User: How does this antibody Fv sit on its target, an acylphosphatase from the Terrabacteria group?

Target: MKRYYGIVSGRVQGVGFRYFCQYNALRLDLTGSVKNLSNGNVEFYIQGDESKILIFLDRIQRGDGRFIQVEDYQIKEMDPVLNEKGFGYY

Starting design: VH: EVQLVQSGAEVKKPGASVKVSCKASGYNILYHFIHWVRQAPGQGLEWIGGIYPKGDYPFYRRKFQGRVTMTADTSTSTVYMELSSLRSEDTAVYYCARGEDEDTDYLLYWGQGTLVTVSS VL: DVQVTQSPSSLSASVGDRVTITCRSSQSLLVPNGKNRLSWYLHKPGKAPQLLIYEASNRASGVPDRFSGSGSGTDFTLTISSLQPEDFATYYCQQDWDVLLTFGQGTKVEIK

Co-folded model of the target and the binder:
């Protein structure tokens, strides 16, 4: 059980990025959340099995090959939270 | 003004499929999640799934996984829900619905509903 | 899955009565920005559902002020302060914690 915080920049707002995150997280049985920031960046939390988190992070940085273009990202490991379910957005 | 206009009523036999359309106007469908909700006779509202048209990201309730497909055609501003292997308990009014804005899923805008009847 | 459960399943009331309906969630619907991801709908046969309350306590545009929502976290309430003839309908709560929505089973408000 691992948890990561991330910030992503690029063409990541108004292009379905938060739904892309939710889509992949739910299919990988990961929990967390995603939020559009006022500066145009997106922040996220992702928690679950580390091998599935690595798949998620790889998909995130690659984008969807259509509208989403991640130009930069930063991630930081943090302590897991108990009893988190689903993948929310704010 | 935002409008969601659905296709007409359908009568199907068990085992068939139905494809319901939801044509949107008054906004750009690319940027708004479209949900599908049904109500069977004597039952409450039941969420089936939804789709975010930009990027084609469908989400389905586990109960419907494997029987439902949701798609979007941005050139016609239309979202579709196809339900296969129909059973009598799938008889219901099917609604498409949209949140107030891009980041909300409390459902402000609703289609008029499509009655699907599954009978032998 | 996040579940929401309503009480009562039905009630009988007269015009002018105060009506209270409760909704309980299987997990907290309070998100870090302080909002509660809970909404209320009115539904009449032959019509699409109508949004009444969003984010637990905000009335949707055009909804009369006799409708109010309250609560936070897991416990929520819809109150109709003085029931009107047009308010006899079925009411639903709904969570939107994520895009996998769930509705309560409904509360039918019937004329006494």
């Amino acid at each position: 059980m691992k948890r990561y915080y991330g910030i992503v920049s690029g063409r990541v707002q108004g292009v379905g990025f938060r739904y892309f995150c939710q889509y992949n997280a739910l299919r990988l049985d990961l929990t967390g959340s995603v939020k559009n920031l006022s500066n145009g960046n997106v922040e996220f939390y992702i928690q679950g099995d580390e091998s599935k988190i690595l798949i998620f992070l790889d998909r995130i940085q690659r984008g969807d090959g259509r509208f989403i273009q991640v130009e930069d990202y930063q991630i930081k490991e943090m302590d897991p939270v108990l009893n988190e379910k689903g993948f929310g957005y704010y | 003004e935002v409008q969601l206009v659905q296709s007409g009523a359908e009568v199907k036999k068990p085992g068939a499929s139905v494809k319901v359309s939801c044509k949107a106007s008054g906004y750009n469908i690319l940027y708004h999640f479209i949900h599908w909700v049904r109500q069977a006779p004597g039952q409450g509202l039941e969420w089936i799934g939804g789709i975010y048209p930009k990027g084609d990201y469908p989400f389905y309730r586990r109960k419907f996984q494997g029987r439902v497909t949701m798609t979007a055609d941005t050139s016609t501003s239309t979202v579709y829900m196809e339900l296969s292997s129909l059973r009598s308990e799938d008889t219901a009014v099917y609604y498409c619905a949209r949140g107030e804005d891009e980041d909300t899923d409390y459902l402000l805008y609703w289609g008029q509903g499509t009655l699907v009847t599954v009978s032998s | 899955d996040v579940q929401v459960t309503q009480s009562p399943s039905s009630l009988s009331a007269s015009v002018g009565d105060r009506v209270t309906i409760t909704c309980r969630s299987s997990q907290s619907l309070l998100v870090p920005n302080g909002k509660n991801r809970l909404s209320w709908y009115l539904h009449k046969p032959g019509k699409a559902p109508q949004l009444l309350i969003y984010e637990a306590s905000n009335r949707a545009s055009g909804v009369p002020d006799r409708f109010s929502g309250s609560g936070s976290g897991t416990d929520f309430t819809l109150t109709i302060s003085s029931l009107q003839p047009e308010d006899f309908a079925t009411y639903y709560c709904q969570q939107d914690w994520d895009v996998l929505l769930t509705f309560g089973q409904g509360t039918k408000v019937e004329i006494k």

Expert: All structures and binding effects here are computed, not measured. Numbering runs sequentially along each chain.

Heavy F33, Y52, Y57, P58 and F59 gather around the target helix carrying Y19 and Y23, joined by light V99 and L100. Heavy K54 lies against target V15 and F67, and heavy D103 forms a salt bridge with target R18. Light R37, W97 and D98 hydrogen-bond to the target backbone between K85 and Y89, while light V31 and P32 rest against target Y90.

User: What does heavy P58→I + light D98→S do?

Expert: Predicted affinity decreases. In CDR-H2, proline rests on target Y23, whereas isoleucine only grazes Y23 and R27. In CDR-L3, serine loses aspartate's hydrogen bond to the target F87 backbone. This mutant alone cannot separate the two effects, and neither swap is kept.

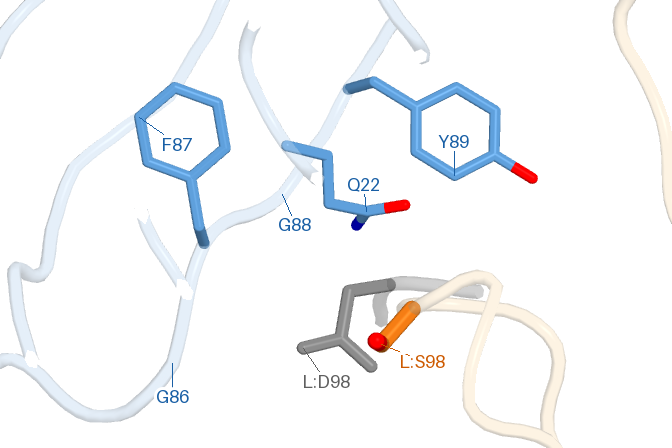
Light D98→S near target Q22 and F87, with the old side chain gray, the new one orange and target residues blue. In every panel, a dashed line is a polar contact in that particular model; the text counts only contacts that most of the models share.

User: And heavy Y31→L + heavy Y52→W + heavy K54→R + light V99→Y?

Expert: There is a large decrease in predicted affinity, and the mutant cannot be placed reliably. Originally, heavy Y31 skims target G14, heavy K54 bonds to that residue's backbone, and heavy Y52 and light V99 both meet target Y19. Larger side chains might crowd this area, but no dependable new contacts confirm it.

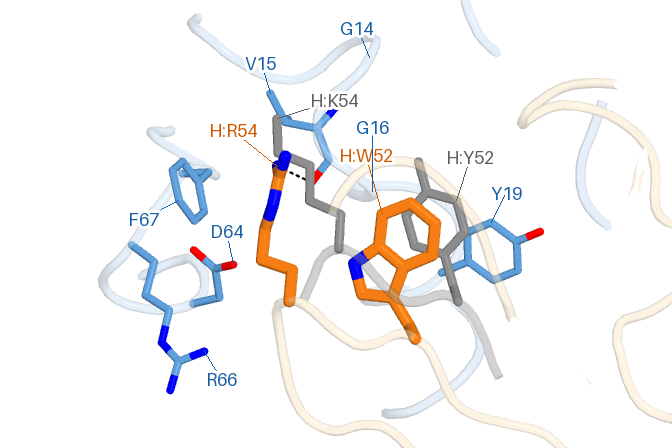
Heavy K54→R + heavy Y52→W near target G14, V15, Y19 and F67.

User: What about heavy P58→I alone?

Expert: Predicted affinity is essentially unchanged, so the starting design stays. Contact with target Y23 loosens, and light D98 loses its bond to the target F87 backbone. This points to light D98→S as the earlier liability, although losing that bond seems insufficient to explain it.

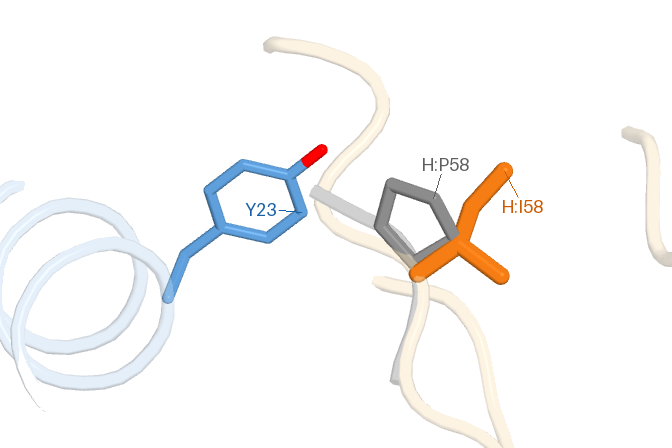
Heavy P58→I beside target Y23.

User: How does heavy Y52→M + light V31→L + light W97→Q + light D98→Y fare?

Expert: Predicted affinity decreases sharply, with no trustworthy binding arrangement. The original residues touch target G16, Y19 and Y90 and bond to the backbone of K85 and F87. Disturbing both chains' footholds may be too much, but no single swap can be blamed.

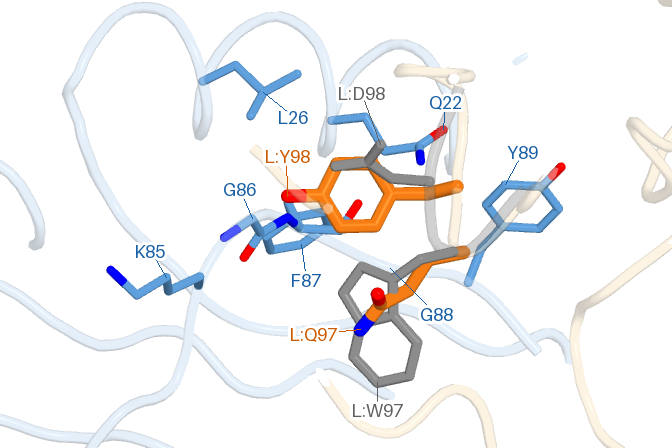
Light D98→Y + light W97→Q, laid onto the earlier design's pose, near target Q22, K85 and F87.

User: What happens with light R37→K + light W97→Y?

Expert: Predicted affinity holds steady, and the pair is not adopted. Lysine in CDR-L1 gives up arginine's bond to the target Y89 backbone. Tyrosine in CDR-L3 loses the bond to target K85, but lies against G88 and pairs backbone to backbone with Y89. The gains and losses may cancel.

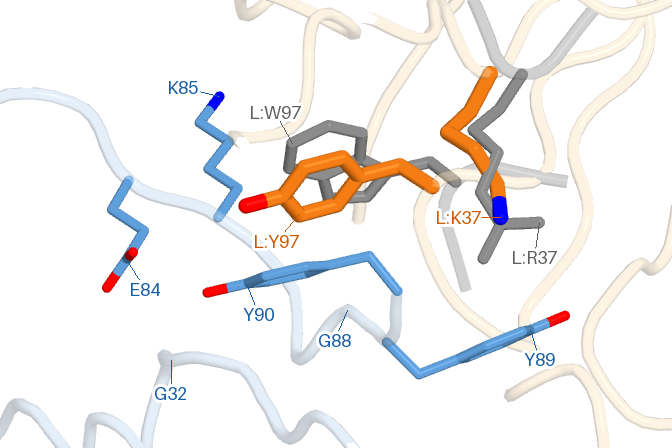
Light W97→Y + light R37→K near target K85, G88 and Y89.

User: And heavy D105→L + light R37→K?

Expert: Predicted affinity increases, making this the best design so far. In CDR-H3, leucine replaces a hydrogen bond to target Y89 with nonpolar contact against Y19 and Y89. Light K37 again lacks the bond to target Y89, but light W97 gains a backbone bond there, while heavy E102 loses its own to target Y19. Leucine plausibly suits the two aromatic rings, though neither swap is isolated.

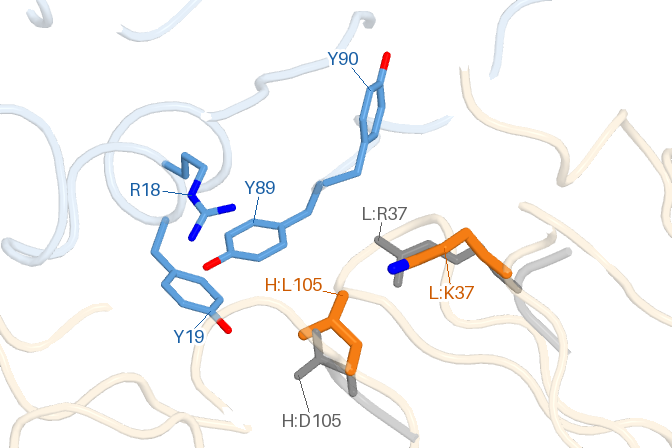
Heavy D105→L + light R37→K near target Y19 and Y89.

User: On that design, what does heavy K54→L + heavy G99→Q do?

Expert: It increases predicted affinity, and both swaps carry forward. Leucine keeps lysine's contacts with target V15 and F67 without bringing a charge to that hydrophobic patch. In CDR-H3, glutamine hydrogen-bonds to target Y19, where glycine has no lasting contact. Either could help. Meanwhile, heavy L105 leaves target Y19 and light V99 reaches target Y89.

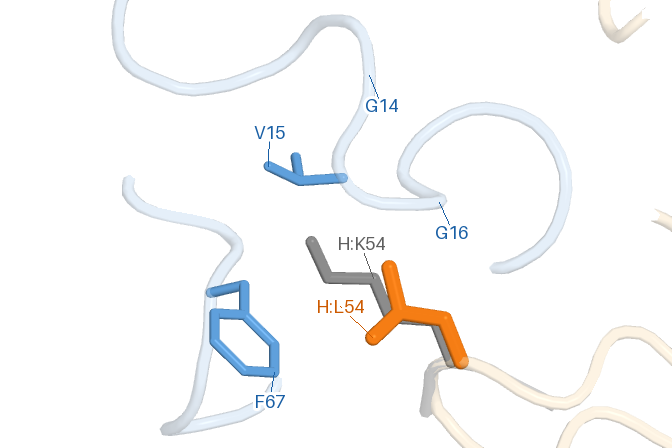
Heavy K54→L beside target V15 and F67.

User: What about heavy D103→N + heavy L105→I?

Expert: Against the best design so far, predicted affinity decreases. Asparagine touches target Y90 but reduces the salt bridge with R18 to a hydrogen bond, while isoleucine stays against target Y89. The lost charge or altered branching may matter. However, other contacts shift too, including a new salt bridge from heavy E102 to target R18, so the cause is uncertain.

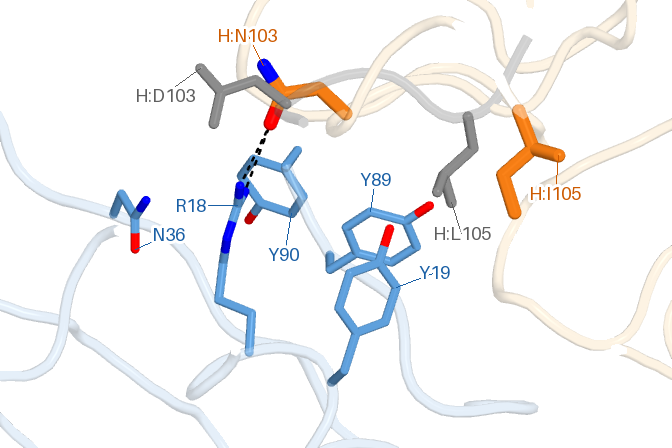
Heavy D103→N + heavy L105→I near target R18, Y89 and Y90.

User: And light P32→F + light D98→H?

Expert: A steep decrease in predicted affinity follows, and the mutant's placement is unresolved. It replaces the proline against target Y90 and the aspartate now bonding to target Q22 and the F87 backbone. Bulkier rings may fit poorly at either site.

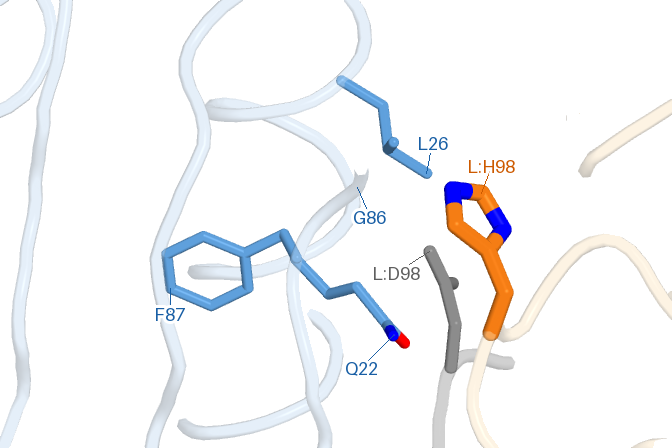
Light D98→H near target Q22, G86 and F87.

User: What does light N33→D do?

Expert: Predicted affinity increases, and the swap joins the best design so far. This CDR-L1 residue only brushes target K35 before and after, so direct contacts do not explain the gain. Attraction between the new negative charge and the lysine is a reasonable inference.

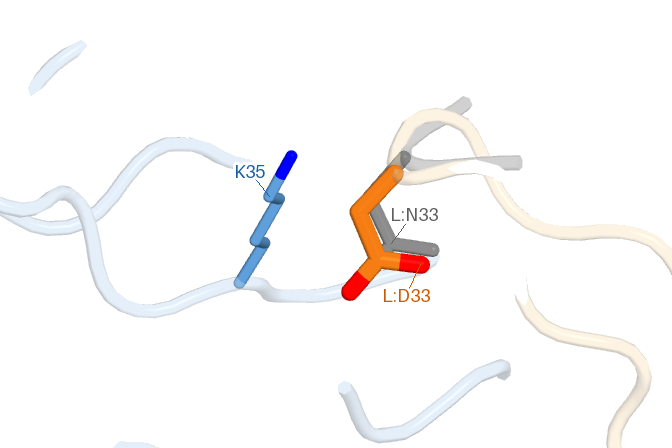
Light N33→D beside target K35.

User: How about light Q27→T?

Expert: It leaves predicted affinity about level and is not kept. Glutamine in CDR-L1 makes only glancing contact with target K85, and threonine makes no consistent contact, so little seems to be lost.

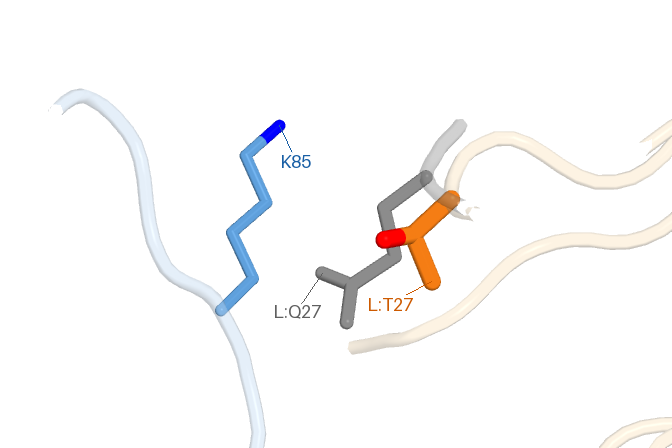
Light Q27→T near target K85.

User: And heavy Y57→I?

Expert: There is no appreciable change in predicted affinity, and tyrosine stays. Isoleucine covers the same target residues, Y19, F20 and Y23, suggesting that this CDR-H2 position needs hydrophobic bulk more than an aromatic ring.

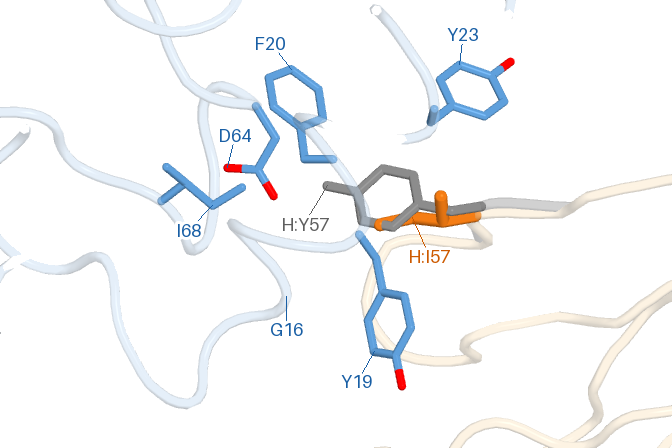
Heavy Y57→I against target Y19, F20 and Y23.

User: What comes of heavy Y57→I + heavy D103→N + light D33→E + light D98→S?

Expert: Predicted affinity decreases greatly. Heavy I57 retains the helix contacts, and light E33 makes fuller contact with target K35. But heavy N103 trades the salt bridge with target R18 for a hydrogen bond, and light S98 holds target Q22 while releasing the F87 backbone. Both of these swaps appear in earlier unfavorable mutants, making the lost aspartates plausible causes, though neither is isolated.

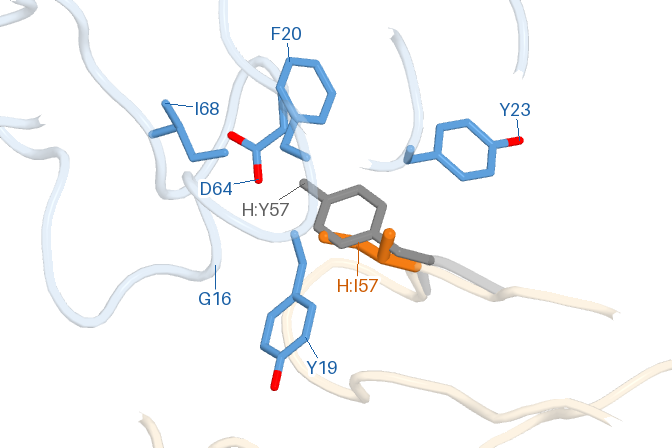
Heavy Y57→I near target G16, Y19, F20 and Y23.

User: What about light V31→A?

Expert: This decreases predicted affinity, so valine stays. Alanine in CDR-L1 still meets target Y90, and light W97 even gains a hydrogen bond to it. The contacts alone do not explain the drop, but the smaller side chain probably covers less of the ring.

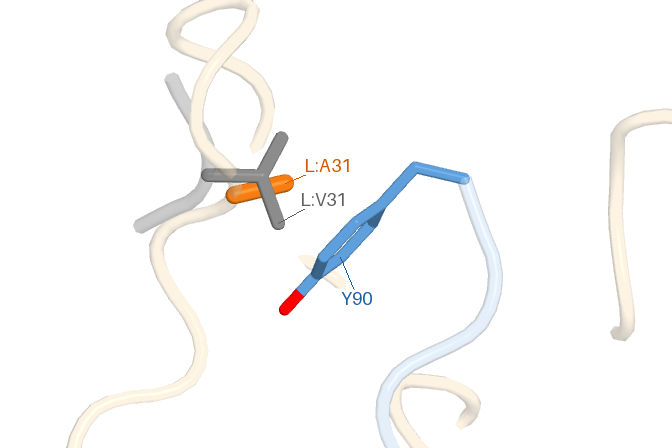
Light V31→A beside target Y90.

User: And heavy Y52→F + heavy P58→I + light Q27→T + light V31→T?

Expert: Predicted affinity increases, and all four enter the best design so far. Heavy F52 keeps target G16 and Y19 without a hydroxyl, heavy I58 loosens contact with target Y23, and light T31, branched like valine, stays against target Y90. Light T27 now lies against target K85 and bonds to the backbone of N83 and K85.

Light V2, P32 and D33 gain contact with target K85, Y45 and K35 respectively, while light W97 and V99 shed some contacts. Since heavy P58→I and light Q27→T are each neutral alone on earlier designs, the gain may come from the other swaps or from the combination.

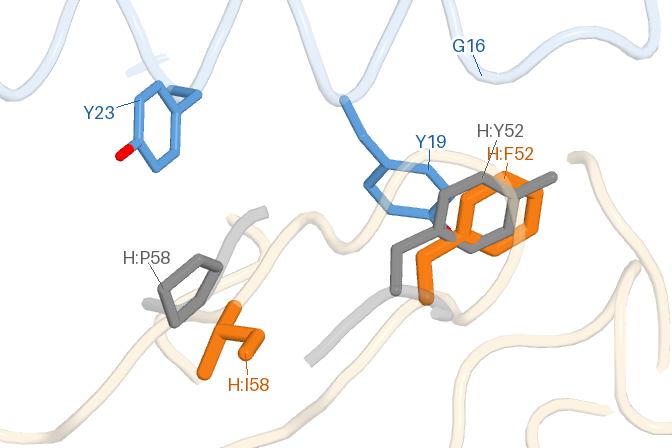
Heavy Y52→F + heavy P58→I near target G16, Y19 and Y23.

User: How does heavy G55→W fare?

Expert: Predicted affinity decreases. Glycine in CDR-H2 scarcely reaches target R66 and F67, whereas tryptophan spreads across G14, V15, G16, Y19 and F67 and adds hydrogen bonds. However, heavy F52 loses target G16, and heavy L54 loses target V15 and F67. The large ring seems to displace neighbors that suit this patch better.

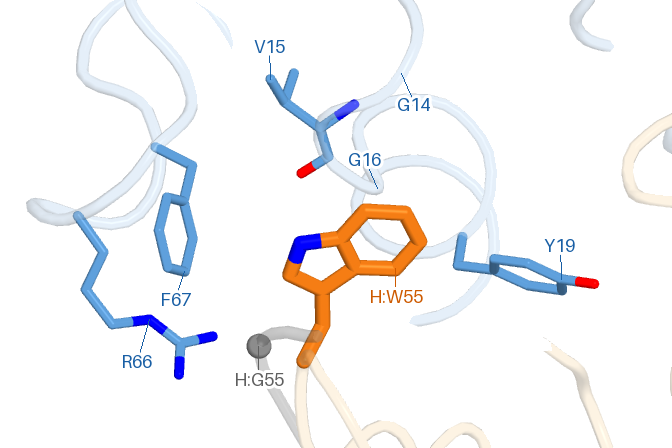
Heavy G55→W near target V15, G16, R66 and F67.

User: And light P32→W?

Expert: The result is a decrease in predicted affinity. Tryptophan reaches target K35 and hydrogen-bonds to E43, but abandons proline's contacts with Y45 and Y90. Light T27 also loses its bonds to target N83 and K85, and light V2 leaves K85. Compact, rigid proline probably seats CDR-L1 better.

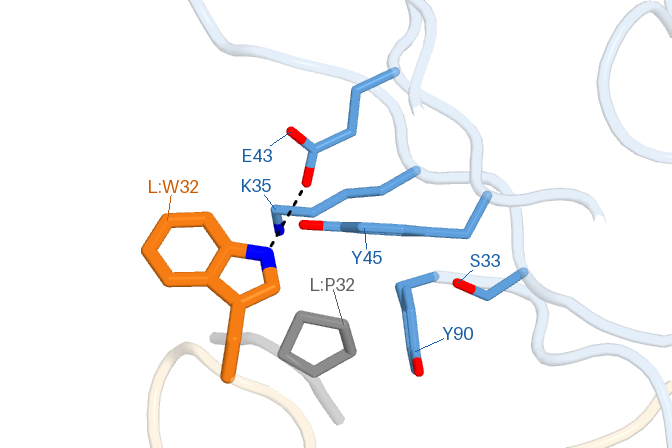
Light P32→W near target K35, E43, Y45 and Y90.

User: Which design is best overall?

Expert: It carries heavy Y52→F + K54→L + P58→I + G99→Q + D105→L and light Q27→T + V31→T + N33→D + R37→K. Its predicted affinity is far above the starting design's, and its interface is modelled with confidence, including a salt bridge from light D33 to target K35.

Final design: VH: EVQLVQSGAEVKKPGASVKVSCKASGYNILYHFIHWVRQAPGQGLEWIGGIFPLGDYIFYRRKFQGRVTMTADTSTSTVYMELSSLRSEDTAVYYCARQEDEDTLYLLYWGQGTLVTVSS VL: DVQVTQSPSSLSASVGDRVTITCRSSTSLLTPDGKNKLSWYLHKPGKAPQLLIYEASNRASGVPDRFSGSGSGTDFTLTISSLQPEDFATYYCQQDWDVLLTFGQGTKVEIK

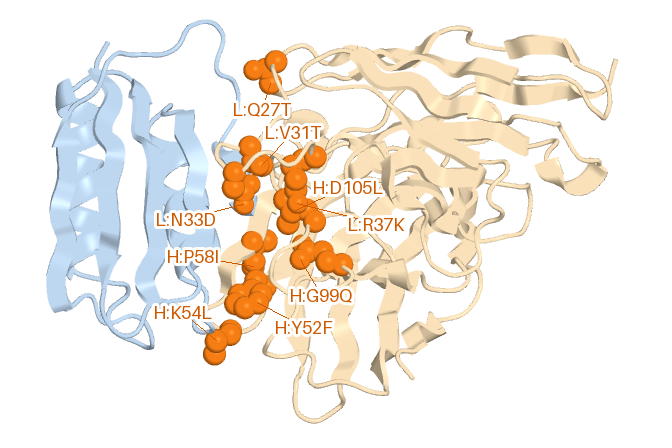
The whole final complex, with the target pale blue, the binder pale orange and side chains that differ from the start as orange spheres.

User: What does this target want from a binder?

Expert: The predictions favor hydrophobic cover for the target's Y19 and Y23 helix, supplied by heavy F33, F52, Y57 and F59 and light V99, with isoleucine tolerated at heavy 57. Leucines at heavy 54 and 105 appear to suit the target's V15 and F67 patch and its Y89 respectively, and heavy Q99 offers target Y19 a hydrogen bond, though each arrives with another swap.

They also favor aspartates at heavy 103 and light 33, facing target R18 and K35, and at light 98, facing target Q22 and the F87 backbone. Light T27 and W97 supply hydrogen bonds along the target backbone from N83 to Y89, while a small branched residue at light 31 and proline at light 32 cover target Y90.

The predictions argue against removing those aspartates, shrinking light 31 to alanine, or placing large rings at light 32 or heavy 55, where tryptophan gains contacts at the expense of existing ones.